# Designing a Binder Against the Photosystem II Protein Psb27

The target was Psb27 from the diatom Fistulifera solaris, a protein that helps assemble and repair photosystem II. The sequence used may be only one domain of it.

Target sequence: MVKRTILLLAALTASTSAFTPLQTDTARRNFLQNTATAGAALVLLPTAPAWAELEVPPQSTEYTFPTDWGLTFKYEEDAAKVRKHMLIATALAKGAPDMEDFGKNLKKEMVDFVSYYRRFPKVAGKPSFSTLYTSINVVAGHYTSYGYKYPLPEKRRKRLYQEYAEIEKSLKRGR

The site lies mostly on target helices. One part offers hydrophobic V111, V114, I136 and A140, bordered by the charged residues K107, K108, D112 and R118. Another offers polar or aromatic Y133, N137, T144, S145 and Y146, with the positive pair R156 and R159 close by.

The binder was a 75-residue minibinder built from three helices.

Starting binder sequence: SPLERMLAALEDAQRNFPRITRSPDDRVFTHYIITLNGVAEPLLAGDMDEEERALLAATRRMIAEIQRGRREAFA

Co-folded model of the target and the binder:
Amino acid sequence: MVKRTILLLAALTASTSAFTPLQTDTARRNFLQNTATAGAALVLLPTAPAWAELEVPPQSTEYTFPTDWGLTFKYEEDAAKVRKHMLIATALAKGAPDMEDFGKNLKKEMVDFVSYYRRFPKVAGKPSFSTLYTSINVVAGHYTSYGYKYPLPEKRRKRLYQEYAEIEKSLKRGR
Amino acid sequence: SPLERMLAALEDAQRNFPRITRSPDDRVFTHYIITLNGVAEPLLAGDMDEEERALLAATRRMIAEIQRGRREAFA
Repeated sequence: MVKRTILLLAALTASTSAFTPLQTDTARRNFLQNTATAGAALVLLPTAPAWAELEVPPQSTEYTFPTDWGLTFKYEEDAAKVRKHMLIATALAKGAPDMEDFGKNLKKEMVDFVSYYRRFPKVAGKPSFSTLYTSINVVAGHYTSYGYKYPLPEKRRKRLYQEYAEIEKSLKRGR
Repeated sequence: SPLERMLAALEDAQRNFPRITRSPDDRVFTHYIITLNGVAEPLLAGDMDEEERALLAATRRMIAEIQRGRREAFA
């Protein structure tokens, strides 16, 4: 394990021997993912959010498999749709029917959404896009680490529900 | 194990580096960036041992190199 990590790090260093300082701070706005990623305060929620006194909503194996996959290329419509499908993913319990197919469809939709919209400065600068991108990273990371059949753990669901509420609020304001 | 899956994701990104940075299909780039960002997120949540610190550092470097290579290919 450590040897493979060290070898991979060494290979990366060799392939990029001519370092220039990374200009991540300001210059990459038009295709910015670093700002959204770097600005992701994954760190702390010491303050009790609206969910603090309640357990995370219970998971269920019952859901309606969506039939409205895909972008319409209208940002507010697409952002709301992706959020809606991610809410379903967050609520799924182990053993939900077609859970793997659902996860694969959602992963594709999340990639398509980010890929299309991250290029537009008017969209990439929106709080709704920034928060949704953060939520997408959490869900995609879960699928990478645990596959499509394993439900999201409580800690991540708690965070995601807070972010989904922020996204809805922002979208209602046209942001 | 989750650590082994994370390392496998990083190795897959290394193997696909030319495709990630050069493909005209931006979904290839986005897929790998989202995947690698997702690998980094759990590591930031707690104390890391030496192996986890090395994995985080390698992941962040890979993300930066992919973004740089993509900018250069499509600037």

In the starting model, helix 2 of the binder did most of the work. Its I34 sat among target V111, V114, I136 and A140, D26 paired with target R118, and E41 formed salt bridges with target R156 and R159. Helix 1 touched target S145 and Y146, while helix 3 met the target's N-terminal stretch. Structures and outcomes alike were computed by a prediction model, and no experiment has confirmed any of them.

Each candidate was compared with the parent, meaning the best design so far. The starting design was the first parent.

1. The sequence containing N37→F/E65→Q/R71→H was predicted to bind the target far more loosely, so the parent stayed. In the parent, N37 on helix 2 lay against target N137, and E65 on helix 3 hydrogen-bonded to target T16. R71 had no lasting contact. The model could not place the changed binder reliably, so its new contacts cannot be read. Replacing polar N37 with a bulky, greasy ring may have hurt, but the three changes were not separated.

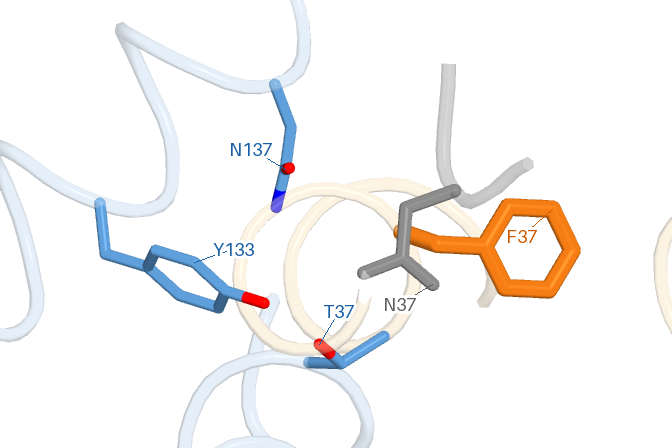
Close-up of N37→F, with the old side chain in gray, the new one in orange and target residues T37, Y133 and N137 in blue. Each close-up shows one of several predicted models, with close polar atoms joined by dashes; a bond that most other predictions lack is treated as absent in the text.

2. The model suggested that F29→P left affinity for the target lower than before, and the parent was kept. F29, on helix 2, had rested against target R118. P29 made no lasting contact, and the binder shifted. T30 gained a hydrogen bond to target R118, but D26 and the backbone of R27 both lost theirs to target S115. Proline fits poorly within a helix, which may be why neighboring contacts changed too.

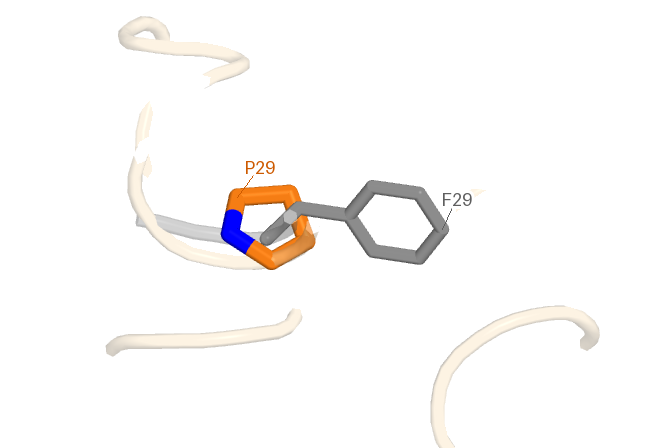
Close-up of F29→P on binder helix 2, with no target residue near enough to be drawn.

3. When introduced into this binder, R71→Y was predicted to impair binding to the target, so it was not carried forward. Residue 71 sits near the end of helix 3 and had no lasting target contact either as arginine or as tyrosine. The binder's placement did shift, but the contacts do not explain the loss.

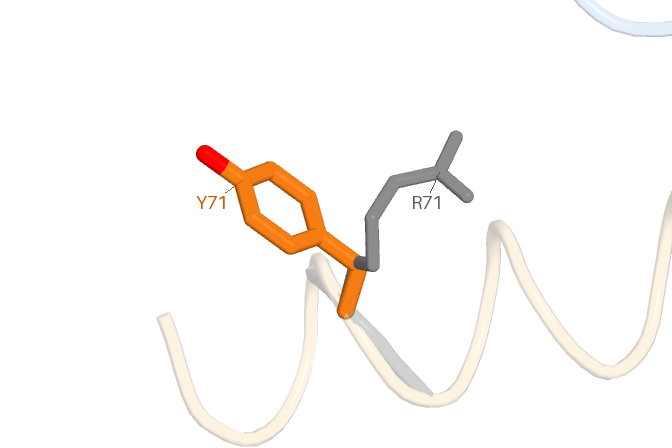
Close-up of R71→Y on binder helix 3, with no target residue near enough to be drawn.

4. Following L10→Y/H31→V/I34→W, the binder–target complex showed strongly impaired predicted binding, and the parent remained. L10 on helix 1 had touched target L8, H31 on helix 2 had touched target V111, and I34 had filled the hydrophobic patch of V111, V114, I136 and A140. No trustworthy placement came back for the new side chains. Tryptophan is much larger than isoleucine and may have been too big for that patch, though the other two changes could also be to blame.

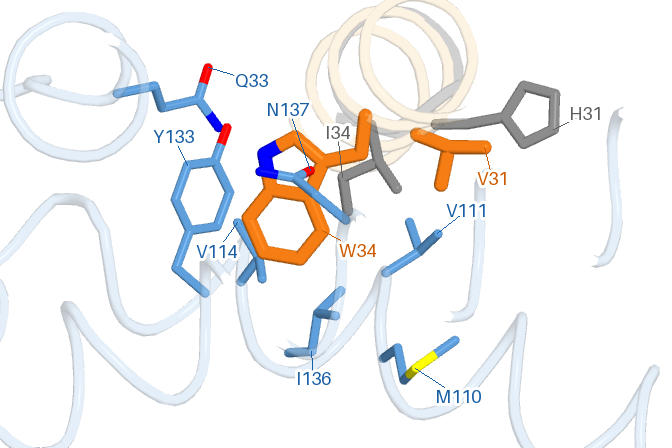
Close-up of I34→W and H31→V, with target residues including V111, V114, I136 and N137.

5. The sequence containing L10→G/G38→R/R71→Y was predicted to bind the target far more loosely, leaving the parent in place. L10 had touched target L8, and G38 on helix 2 had only a faint contact with target N137 and G141. R71 had none. The model gave no dependable position for the changed residues. R71→Y had already lowered predicted binding by itself, but how much L10→G and G38→R added is unknown. Glycine does loosen helices, and arginine is far bulkier than the glycine it replaced.

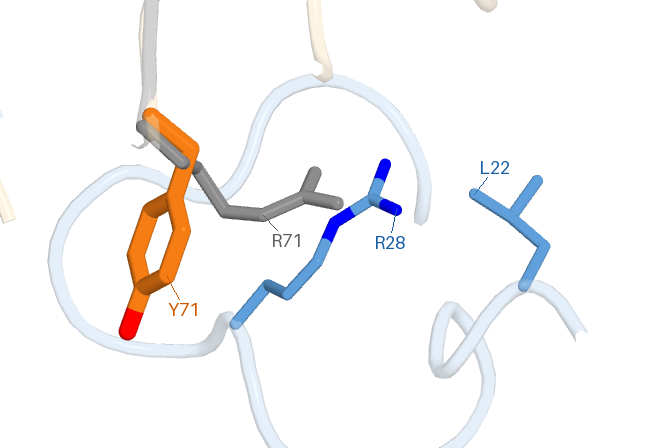
Close-up of R71→Y, with target residues L22 and R28.

6. The model suggested that T35→W left affinity for the target far lower than before, so the parent was retained. T35, on helix 2, had sat against target T144. With tryptophan there, the model found no placement it could trust. As this was a single change, the loss belongs to it. The likely reason is size, since a small side chain was replaced by the largest one.

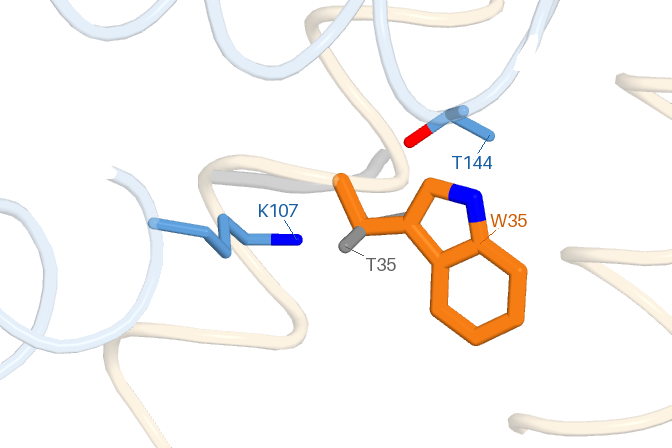
Close-up of T35→W, with target residues K107 and T144.

7. When introduced into this binder, N37→Q was predicted to improve binding to the target by a large margin, and it became part of the new parent. N37 had only lain against target N137, whereas Q37 hydrogen-bonded to both target Y133 and N137. The binder shifted, V39 came to rest on target T144, and E41 lost its salt bridge with target R156. Glutamine keeps the same polar group on a longer side chain, and that extra reach probably helped it find both partners.

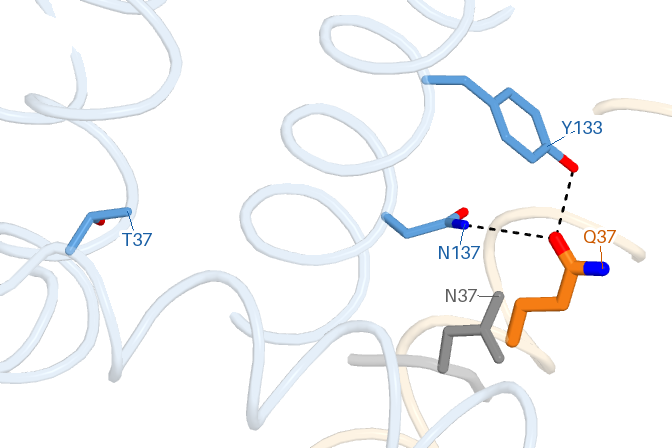
Close-up of N37→Q, with target residues T37, Y133 and N137.

8. Following L7→R, the binder–target complex showed improved predicted binding, and this change too was carried forward. L7, on helix 1, had touched target T5 near the target's N-terminus. R7 made no lasting contact, and the binder's placement shifted. The gain therefore came without any visible new partner for residue 7, and the contacts do not account for it.

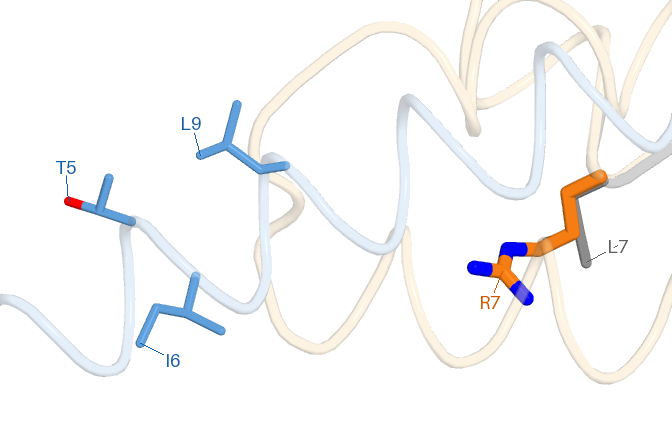
Close-up of L7→R, with target residues T5, I6 and L9.

9. The sequence containing P2→A/R5→K/F29→L was predicted to bind the target far more loosely, and the parent was kept. P2 and R5, both on helix 1, had each touched target S145 and Y146. A2 kept only Y146 and K5 only S145, while L29 hardly met target R118. M6 also lost S145, H31 lost V111, and T35 lost a hydrogen bond to K107. All three replacements were smaller or less broad, which may explain the thinner contact, but their shares cannot be told apart.

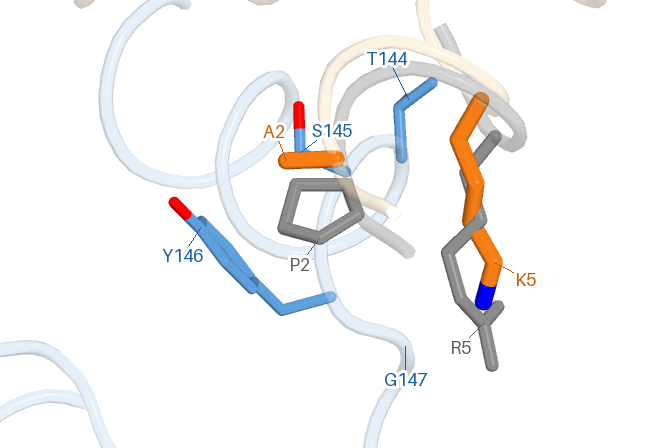
Close-up of R5→K and P2→A, with target residues T144, S145, Y146 and G147.

10. The model suggested that F29→L/Q37→M/G38→R left affinity for the target far lower than before, so none of it was adopted. In the parent, F29 rested on target R118, Q37 hydrogen-bonded to target Y133, and G38 lay loosely near target N137 and G141. The model did not settle on a reliable arrangement for the new residues. Methionine cannot replace glutamine's side-chain hydrogen bond, a plausible part of the loss, but the other two changes came with it.

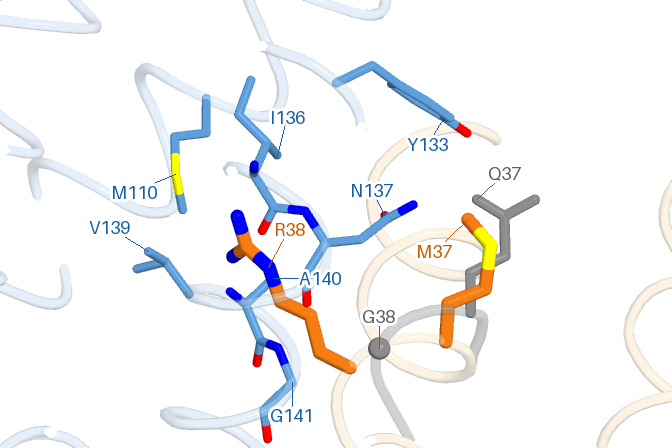
Close-up of Q37→M and G38→R, with target residues including Y133, I136, N137 and G141.

11. When introduced into this binder, R5→V was predicted to impair binding to the target, and the parent stayed. R5 had touched target S145 and Y146. V5 met T144 and S145 instead, so Y146 was lost. As the binder shifted, P2 also left Y146, M6 left S145, and H31 left V111. Valine is much shorter than arginine and probably could not span the same stretch of the target.

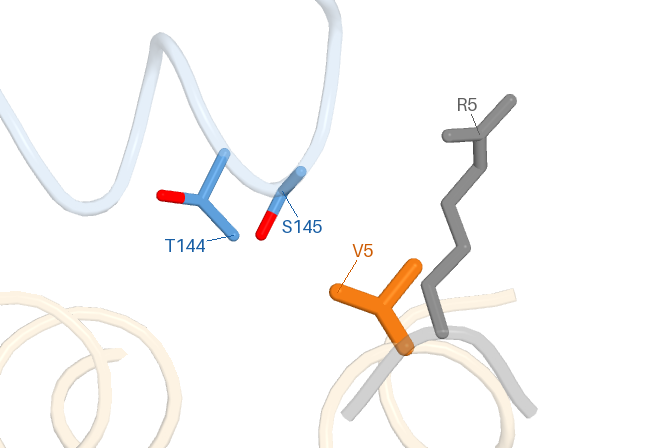
Close-up of R5→V, with target residues T144 and S145.

12. Following A9→H, the binder–target complex showed strongly impaired predicted binding, and the change was dropped. A9, on helix 1, had just grazed target T144. H9 pressed against it, and R5 reached T144 as well. Meanwhile T35 lost its contact with T144, and R27 lost target V111. The larger histidine may have crowded out helix 2, so a fuller contact at one position came at a cost elsewhere.

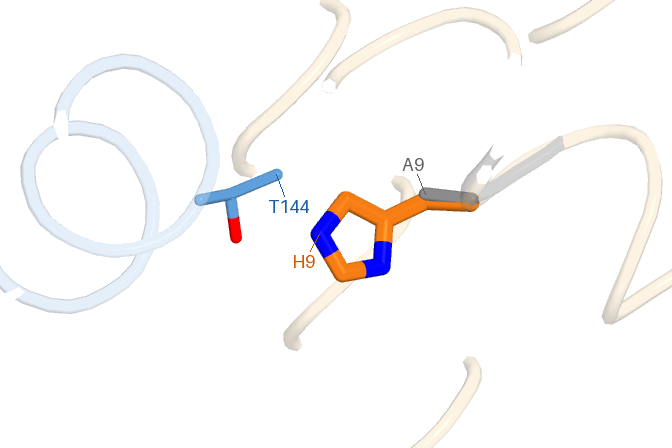
Close-up of A9→H, with target residue T144.

13. The sequence containing T21→V was predicted to bind the target with about the same tightness, so the parent was left as it was. Residue 21, at the far end of helix 1, had no lasting target contact before or after. That fits the flat result: a modest swap away from the interface had little to disturb.

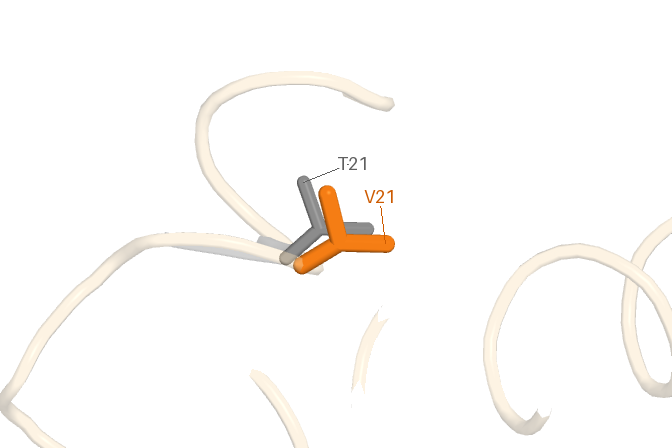
Close-up of T21→V on binder helix 1, with no target residue near enough to be drawn.

14. The model suggested that Q37→R left affinity for the target far lower than before, and Q37 was kept. Q37 had been hydrogen-bonded to target Y133. With arginine there, the model could not place the binder dependably. Arginine is also long and polar, so those traits alone are not enough at this position. Its positive charge or added bulk is the likely problem.

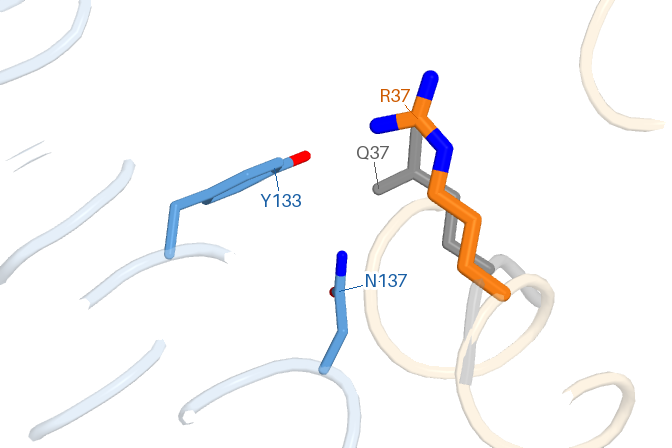
Close-up of Q37→R, with target residues Y133 and N137.

15. When introduced into this binder, I34→L was predicted to impair binding to the target, so I34 remained. Both residues touched target V111 and I136, but leucine gave up V114 and met Y133 instead. The two side chains are equally greasy and nearly equal in size, so the difference probably lies in their shape.

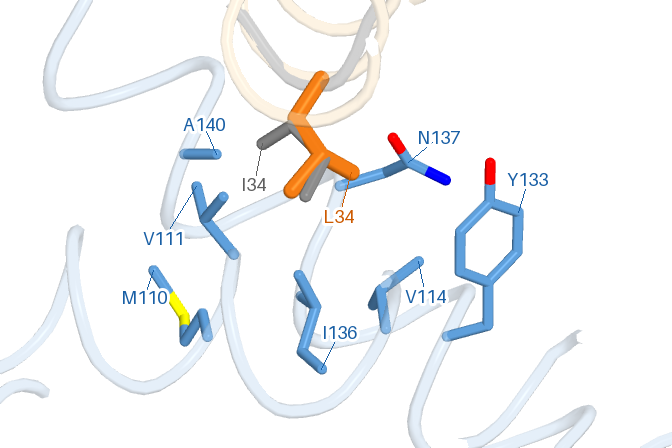
Close-up of I34→L, with target residues including V111, V114, Y133 and I136.

16. Following P2→R/H31→T/E41→D, the binder–target complex showed strongly impaired predicted binding, and the parent was retained. P2 had touched target S145 and Y146, H31 had touched V111, and E41 had bridged R156 and R159. None of the replacements kept a lasting contact. The binder shifted, R5 lost S145, and I34 lost V111. Aspartate keeps the negative charge but is shorter than glutamate, which could have cost the salt bridges, yet the overall shift may equally have done so.

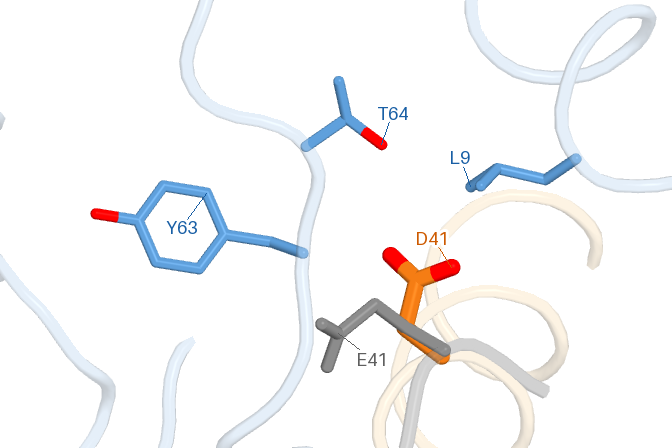
Close-up of E41→D, with target residues L9, Y63 and T64.

17. The sequence containing T21→V/E41→D/P42→F was predicted to bind the target far more tightly, and all three changes were adopted. This time D41, on helix 2, kept the salt bridges with target R156 and R159 and also touched V138. P42 had rested on target R156, while F42 lay against S145 and Y146. Q37 added packing on Y133, and R27 lost V111. T21→V had made little difference alone, so the gain probably came from the other two, perhaps through the broad aromatic surface of F42. Their separate shares are unknown.

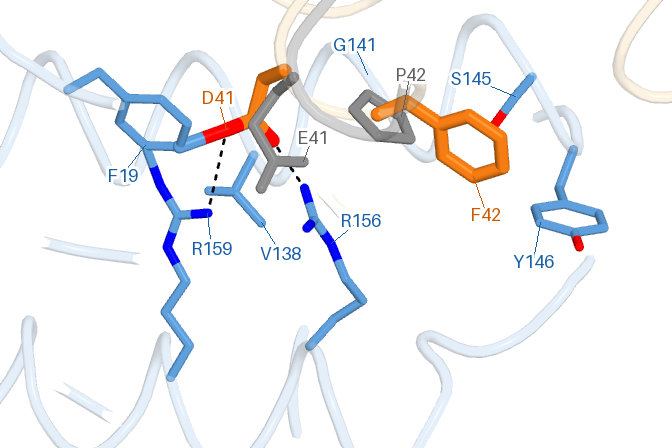
Close-up of E41→D and P42→F, with target residues including V138, S145, Y146, R156 and R159.

This candidate was the best overall, with predicted binding far stronger than that of the starting design. It carries L7→R, T21→V, N37→Q, E41→D and P42→F.

Final binder sequence: SPLERMRAALEDAQRNFPRIVRSPDDRVFTHYIITLQGVADFLLAGDMDEEERALLAATRRMIAEIQRGRREAFA

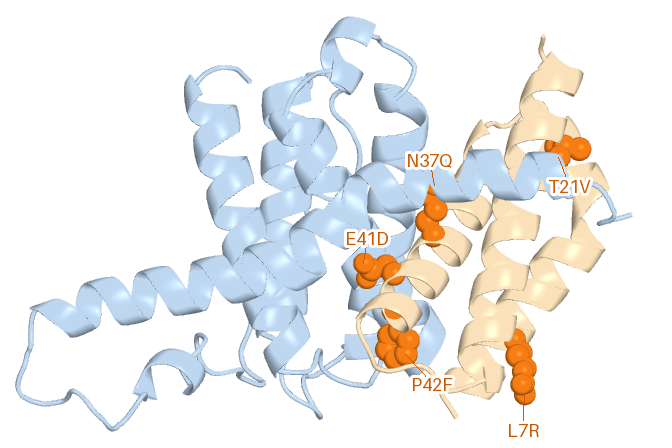
The whole final complex, with the target in pale blue, the binder in pale orange and the side chains that differ from the start as orange spheres.

What does this target want from a binder? The predictions favor an interface carried by helix 2, with support from the start of helix 1. Position 37 gave the clearest lesson. It favors glutamine, which is polar, uncharged and long enough to reach target Y133. Asparagine was predicted to be weaker and arginine far weaker, while phenylalanine and methionine appeared only in losing combinations.

Position 34 favors isoleucine against target V111, V114 and I136. Leucine was worse, and tryptophan failed in company with other changes. Positions 35 and 9 face target T144 and favor small side chains, since tryptophan at 35 and histidine at 9 each brought a large predicted loss. Position 5 favors arginine, which spans target S145 and Y146. Valine was worse, and lysine lost Y146 in a mixed candidate.

At position 29, phenylalanine against target R118 looks worth keeping. Proline was worse, and leucine was tried only alongside other changes. Position 41 suits an acid facing target R156 and R159. Aspartate held both in the final design but lost them in an earlier combination, so its value seems to depend on its surroundings. Phenylalanine at 42, lying on target S145 and Y146, is promising but was never tested apart from D41.

The predictions advise against bulk where helix 2 lies close to the target, and against proline within that helix. They also urge caution away from the contacts: T21→V changed little, yet L7→R helped and R71→Y hurt without a visible reason.